# Nanobody variants against an Escherichia universal stress protein

Target, universal stress protein from Escherichia: MTYKNILVAVSNNDEDNTLLKKAYEMAKNFNAGLTAIHIDEGLSHLYPGVYSHFSEEMFDGLKNASDRRLVDRLKDFKNIRLRIEQGTIPETLLSLVQEEGFDLLICGHHHTFINRLMPAYRGLINKSAADLLIIPLSDE

Starting nanobody binder, numbered sequentially: EVQLVESGGGLVQAGGSLRLSCVASGITLSGLILAWYRQPPGNERDWVATIYEDIPVYADSVKGRFTVSRDNAKNTLYLQMNSLEPEDTATYYCWDATNNIWGQGTLVTVSS

Here is the predicted structure of the unmutated complex.
Amino acid sequence: MTYKNILVAVSNNDEDNTLLKKAYEMAKNFNAGLTAIHIDEGLSHLYPGVYSHFSEEMFDGLKNASDRRLVDRLKDFKNIRLRIEQGTIPETLLSLVQEEGFDLLICGHHHTFINRLMPAYRGLINKSAADLLIIPLSDE
Amino acid sequence: EVQLVESGGGLVQAGGSLRLSCVASGITLSGLILAWYRQPPGNERDWVATIYEDIPVYADSVKGRFTVSRDNAKNTLYLQMNSLEPEDTATYYCWDATNNIWGQGTLVTVSS
Repeated sequence: MTYKNILVAVSNNDEDNTLLKKAYEMAKNFNAGLTAIHIDEGLSHLYPGVYSHFSEEMFDGLKNASDRRLVDRLKDFKNIRLRIEQGTIPETLLSLVQEEGFDLLICGHHHTFINRLMPAYRGLINKSAADLLIIPLSDE
Repeated sequence: EVQLVESGGGLVQAGGSLRLSCVASGITLSGLILAWYRQPPGNERDWVATIYEDIPVYADSVKGRFTVSRDNAKNTLYLQMNSLEPEDTATYYCWDATNNIWGQGTLVTVSS
């Protein structure tokens, strides 16, 4: 069995280090492409026009700092592509898997995250969708 | 009932330091987008600093002088203000941007 195009979902925090290391070694062992994706689910709540005190300076600052931290985390991994998307984690993640030909999706395990992901993933399991690898992480 | 309560304001001389606290009750601050705003006398509220996922960002006017932080165990948002200038005189508000909830404010007066 061989993988060609691996997607790893990262949270832009210290848990990412374990997840990225495992995904990188798997991609290397299979000679596969590796893409890291981060979905800015929290920032989606700052949609312009929804909050009376929205500040463009605040939003741009948060987005730029978040992006820079993730780029810095990835700098030691050669040949890894980075995707940063807005949206909800289940829908955005599974849409990309289906549309862009990923054959392996690697996720960290958090009880709440899995409960959100698995209902949406259930519809994709039998459609030549990616394999799902769940890596146990510390919840603390 | 959800409340955000600021404290730590007061009178301080220019060049001095002050630490503001915002204690939350009825809501957990972890995971929220939290901000400090300030309203100078006779003016509109201006953004000061925001923290989300331990990423702090600052308005240009306070960079290098102010530090925002959060202590999840104490359910408290902080603003450390150093090198204060008279232009920093304002009522300071904490804001839960995720749920659009404001505190009542704490007054900071910086004398020259």

All structures and binding effects described here were computed, not measured.

## Thr50 to Tyr, Val57 to Ala

With Thr50 to Tyr and Val57 to Ala in CDR2, the binder was predicted to bind worse than the start. Neither had a reliable pose, so contacts could not explain the difference. The starting design remained the current lead.

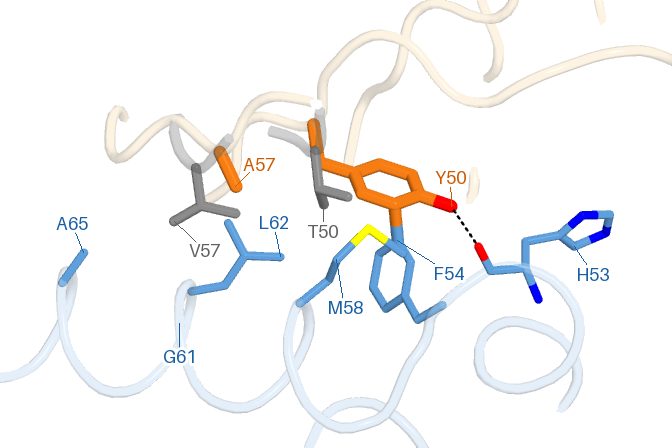
Thr50 to Tyr and Val57 to Ala near target Met58 and Leu62, with old side chains gray, new ones orange and target residues blue. In every panel, a dashed line is a polar contact in that particular model; the text follows the consensus of the predictions, so the two can differ.

## Thr50 to Val, Ala97 to Val

Thr50 to Val (CDR2) and Ala97 to Val (CDR3) improved predicted binding, and both were kept. A defined pose emerged, with Val50 against target Met58 and Leu62, and Val97 against target Phe54. Replacing threonine's hydroxyl with a methyl and enlarging alanine could both suit these nonpolar partners.

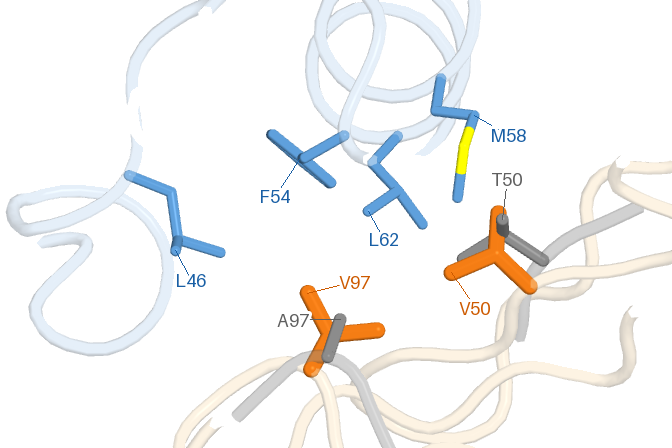
Thr50 to Val and Ala97 to Val with target Phe54, Met58 and Leu62.

## Tyr52 to Ile, Val97 to Ser

The variant carrying Tyr52 to Ile (CDR2) and Val97 to Ser was predicted to bind far worse and was dropped. Tyr52 had hydrogen-bonded to target Asp40 and the Gly42 backbone while resting against Gly42, Leu43 and Leu62. Isoleucine cannot make those side-chain bonds, and serine offers little nonpolar surface for target Phe54. No reliable pose remained.

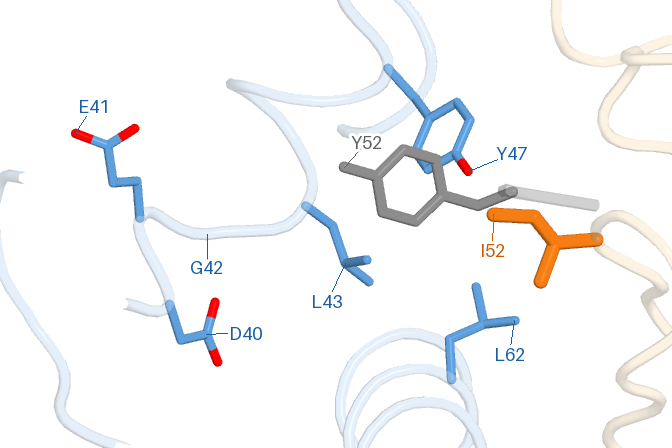
Tyr52 to Ile with target Asp40, Gly42, Leu43 and Leu62.

## Ser30 to Gly, Glu53 to Arg

Better binding was predicted for Ser30 to Gly (CDR1) with Glu53 to Arg (CDR2), and this variant became the current lead. Position 30 had no lasting target contact either way. Arg53 kept the backbone hydrogen bond to target Arg69 and removed a negative charge beside target Asp40, plausibly easing repulsion. Binder Arg45 and Trp47 gained contacts with target His53 and Ser55, respectively, and Tyr52 traded packing on target Gly42 for Asp40.

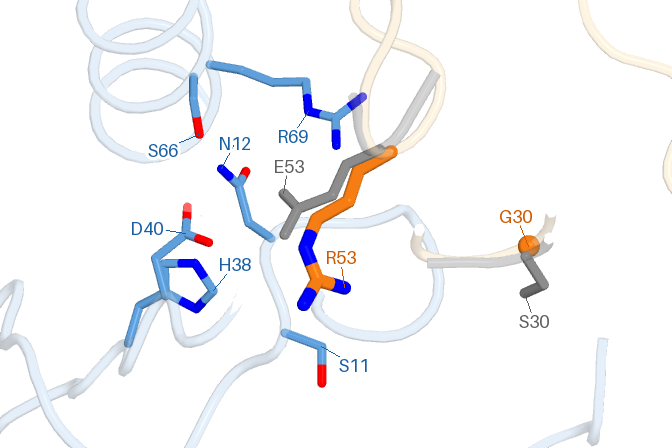
Ser30 to Gly and Glu53 to Arg with target Asp40 and Arg69.

## Arg53 to Asp, Val97 to Ala

Arg53 to Asp together with Val97 to Ala weakened predicted binding, so neither was kept. Asp53 formed a salt bridge with target Arg69, but the previous variant's packing gains disappeared. Val97 had by now settled against target Leu46, whereas alanine only grazed Leu46 and Tyr51. Lost packing, or an acid returning near target Asp40, may have outweighed the bridge.

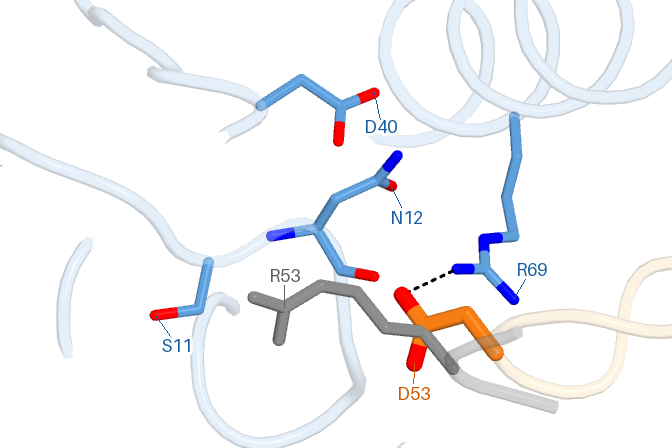
Arg53 to Asp with target Asp40 and Arg69.

## Asp54 to Gly, Pro56 to Glu

The CDR2 pair Asp54 to Gly and Pro56 to Glu was predicted to bind better, and both entered the current lead. Their own contacts explained little: position 54 still only brushed target Arg69, and position 56 had no steady partner. Binder Ile55, between them, gained contact with target Leu62, perhaps because adding glycine and removing proline freed the loop.

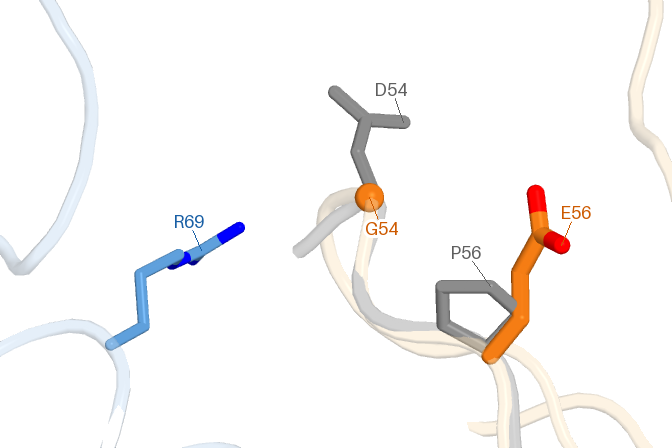
Asp54 to Gly and Pro56 to Glu with target Arg69.

## Val57 to Ile, Val97 to Gly

Predicted binding declined with Val57 to Ile and Val97 to Gly, and the current lead stood. Ile57 added target Met58 to valine's partners, Gly61 and Leu62, but Gly97 scarcely reached target Leu46. Binder Arg45 lost target His53, and Trp47 lost both target Ser55 and its hydrogen bond to Glu57. Removing the side chain at 97 may have cost more than isoleucine added.

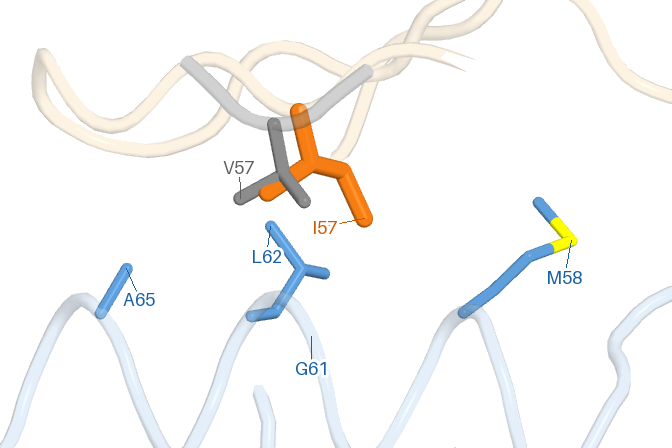
Val57 to Ile with target Met58, Gly61 and Leu62.

## Ile33 to Asn, Val57 to Tyr

Combining Ile33 to Asn (CDR1) with Val57 to Tyr gave a variant predicted to bind worse, which was set aside. Ile33 had lain against target Leu46, while polar Asn33 only skimmed Leu43, probably a poorer match for these leucines. Tyr57 kept valine's partners. The pose shifted, bringing CDR3 onto target Tyr47 and Phe54 but breaking the same Arg45 and Trp47 contacts.

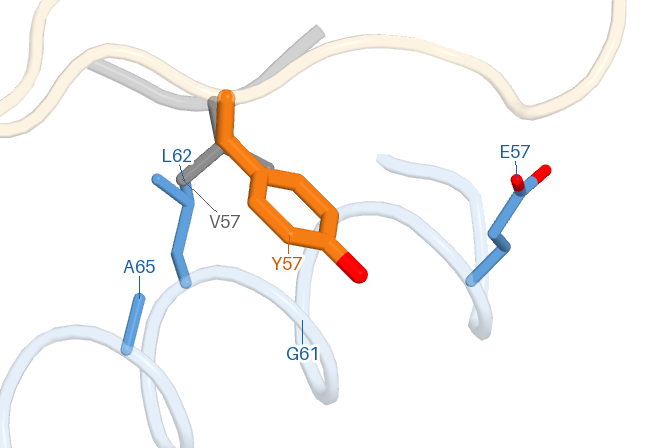
Val57 to Tyr with target Gly61 and Leu62.

## Tyr52 to Ile, Trp95 to Tyr

For Tyr52 to Ile with Trp95 to Tyr (CDR3), the prediction was far worse binding. The discarded variant had no dependable pose. Isoleucine again removed the hydroxyl available to target Asp40, and tyrosine offered a smaller ring where Trp95 had met target Tyr51 and Phe54. Both variants with Ile52 had lost the pose, suggesting that Tyr52 mattered, though it was never changed alone.

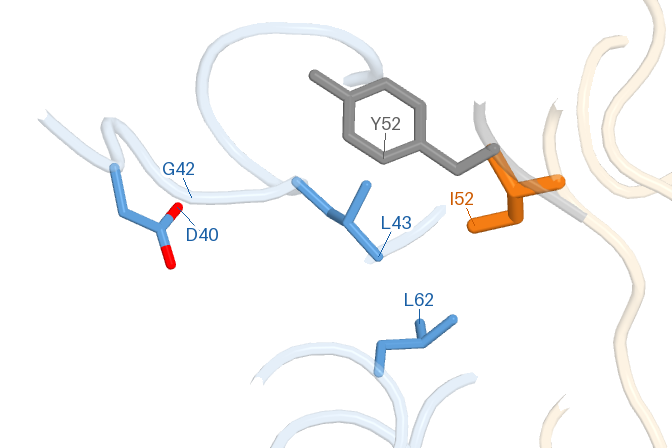
Tyr52 to Ile with target Asp40, Leu43 and Leu62.

## Val50 to Ile, Thr98 to Ser

Val50 to Ile and Thr98 to Ser (CDR3) sharply worsened predicted binding and were not kept. Ile50 retained target Met58 but lost Leu62, while position 98 went from grazing target Tyr51 to contacting Tyr47. In the shifted pose, Ile33 and Val97 gained partners, but binder Tyr37, Arg45 and Trp47 lost packing on target His53 or Ser55. Position 50 may have had little room beyond valine.

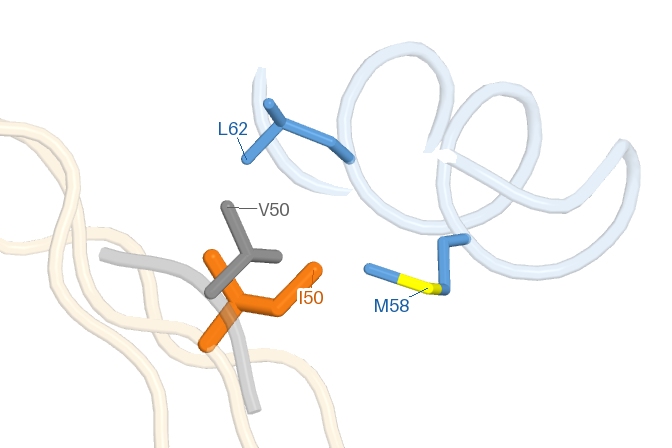
Val50 to Ile with target Met58 and Leu62.

## Ile33 to His, Gly54 to Trp

With Ile33 to His and Gly54 to Trp, the binder was predicted to bind much worse, leaving the current lead unchanged. No trustworthy pose was found. Histidine put a polar ring where isoleucine had met target Leu46, and tryptophan may have crowded the loop near target Arg69.

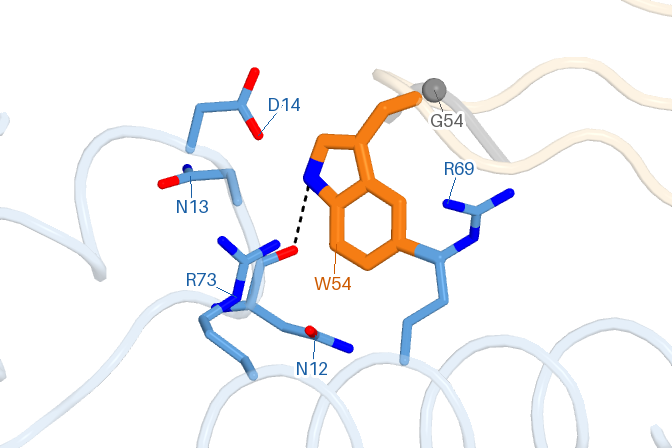
Gly54 to Trp with target Asn12, Asn13 and Arg69.

## Ala35 to Leu, Gly54 to Leu

Ala35 to Leu (CDR1) plus Gly54 to Leu was predicted to bind far worse and was discarded. The original residues had only lightly touched target Met58 and Arg69, respectively. Enlarging both left no reliable pose, so those light contacts may not have signified spare room.

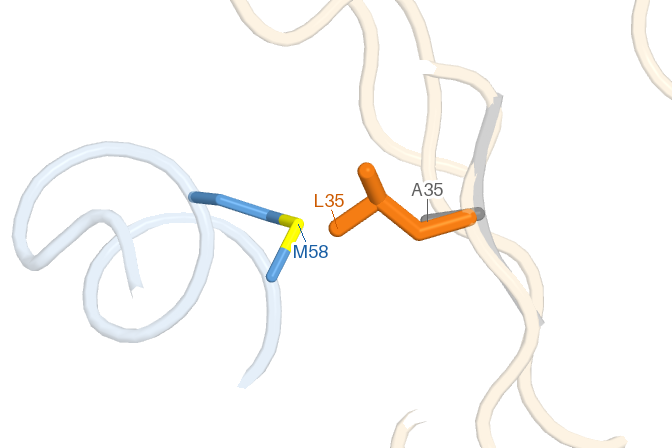
Ala35 to Leu with target Met58, the variant laid onto the earlier design's pose.

## Gly54 to Ile, Ile55 to Leu

A large drop in predicted binding followed Gly54 to Ile and Ile55 to Leu, and neither was retained. Ile55 had lain along a target helix, contacting Leu62, Ala65, Ser66 and Arg69. Leucine is similarly nonpolar but branches differently, and position 54 again carried a bulky hydrophobic group. Either could explain why the pose became uncertain.

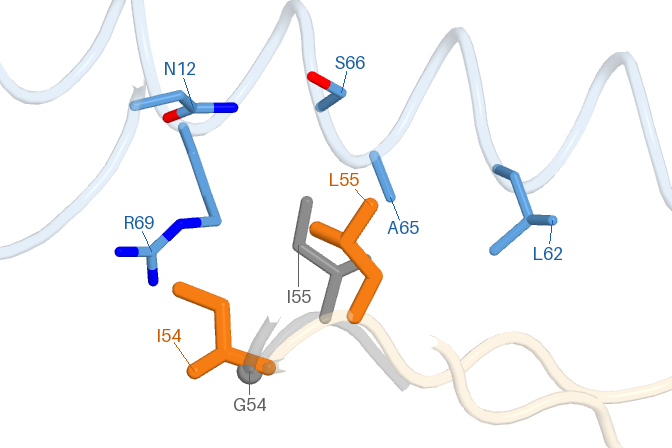
Gly54 to Ile and Ile55 to Leu with target Leu62, Ala65, Ser66 and Arg69.

## Val50 to Tyr, Ile55 to Asn

The variant with Val50 to Tyr and Ile55 to Asn was predicted to bind much worse and was dropped. It lacked a dependable pose. Tyrosine was probably too large for valine's place against target Met58 and Leu62, and asparagine's amide seemed a poor match for Leu62 and Ala65.

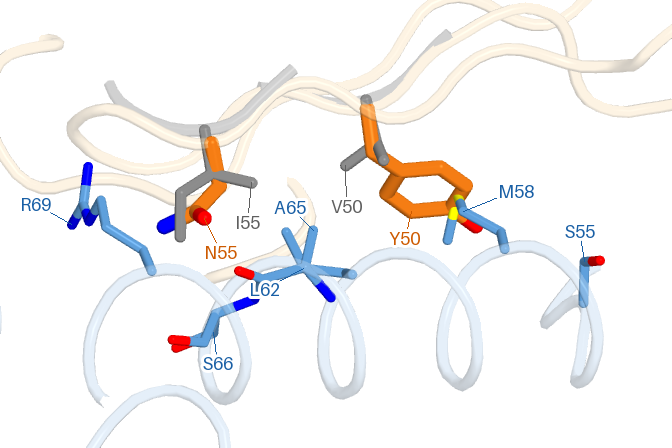
Val50 to Tyr and Ile55 to Asn with target Met58, Leu62 and Ala65, the variant laid onto the earlier design's pose.

## Ile55 to Thr, Trp95 to Asp

Ile55 to Thr with Trp95 to Asp gave far worse predicted binding, and the current lead stayed. Thr55 kept target Leu62 and Ala65 and hydrogen-bonded to Arg69, but lost packing on Ser66 and Arg69. Asp95 exchanged tryptophan's contacts with target Tyr51 and Phe54 for a hydrogen bond to His53. Other contacts rearranged, with binder Arg53 losing a bond to the target Ser11 backbone. The new polar bonds apparently could not replace the lost packing.

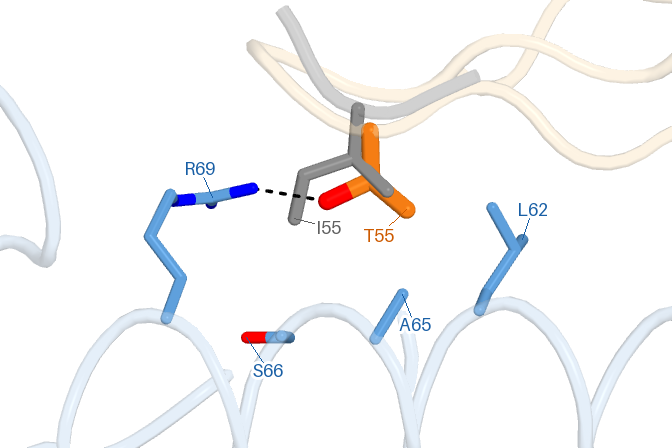
Ile55 to Thr with target Leu62, Ala65 and Arg69.

## The final lead

The best design carried Ser30 to Gly, Thr50 to Val, Glu53 to Arg, Asp54 to Gly, Pro56 to Glu and Ala97 to Val. It was predicted to bind far better than the start, with moderate confidence in its interface.

Final sequence: EVQLVESGGGLVQAGGSLRLSCVASGITLGGLILAWYRQPPGNERDWVAVIYRGIEVYADSVKGRFTVSRDNAKNTLYLQMNSLEPEDTATYYCWDVTNNIWGQGTLVTVSS

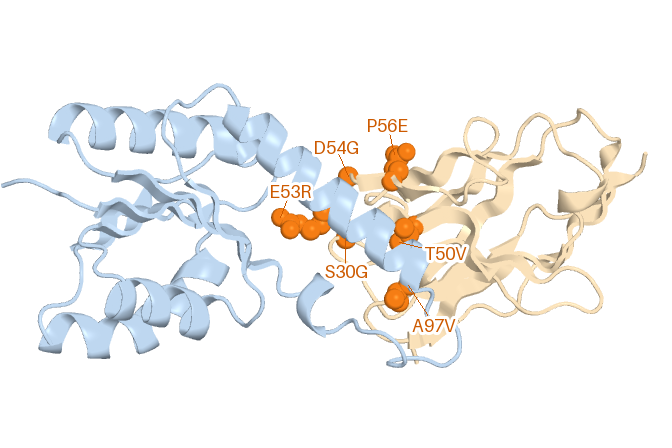
The final complex, with the target pale blue, the binder pale orange and side chains that differ from the start as orange spheres.

## What the predictions favored

Because substitutions came in pairs, individual preferences remained inferences. The predictions favored compact nonpolar side chains, Val50, Ile55 and Val57, around target Leu62, with Ile33 and Val97 covering target Leu46. Near target Asp40, they favored Tyr52 for its ring and hydroxyl, and Arg53, which formed a salt bridge there in the final model. Trp95 supplied a broad aromatic surface for target Tyr51 and Phe54, while framework Tyr37, Arg45, Trp47 and Trp102 held the target stretch from His53 to Met58.

The predictions argued against added bulk at binder positions 35, 50 and 54, an acid at 53, polar replacements at 33 and 55, and smaller residues at 95 and 97. They also disfavored gaining a polar bond at the expense of established packing.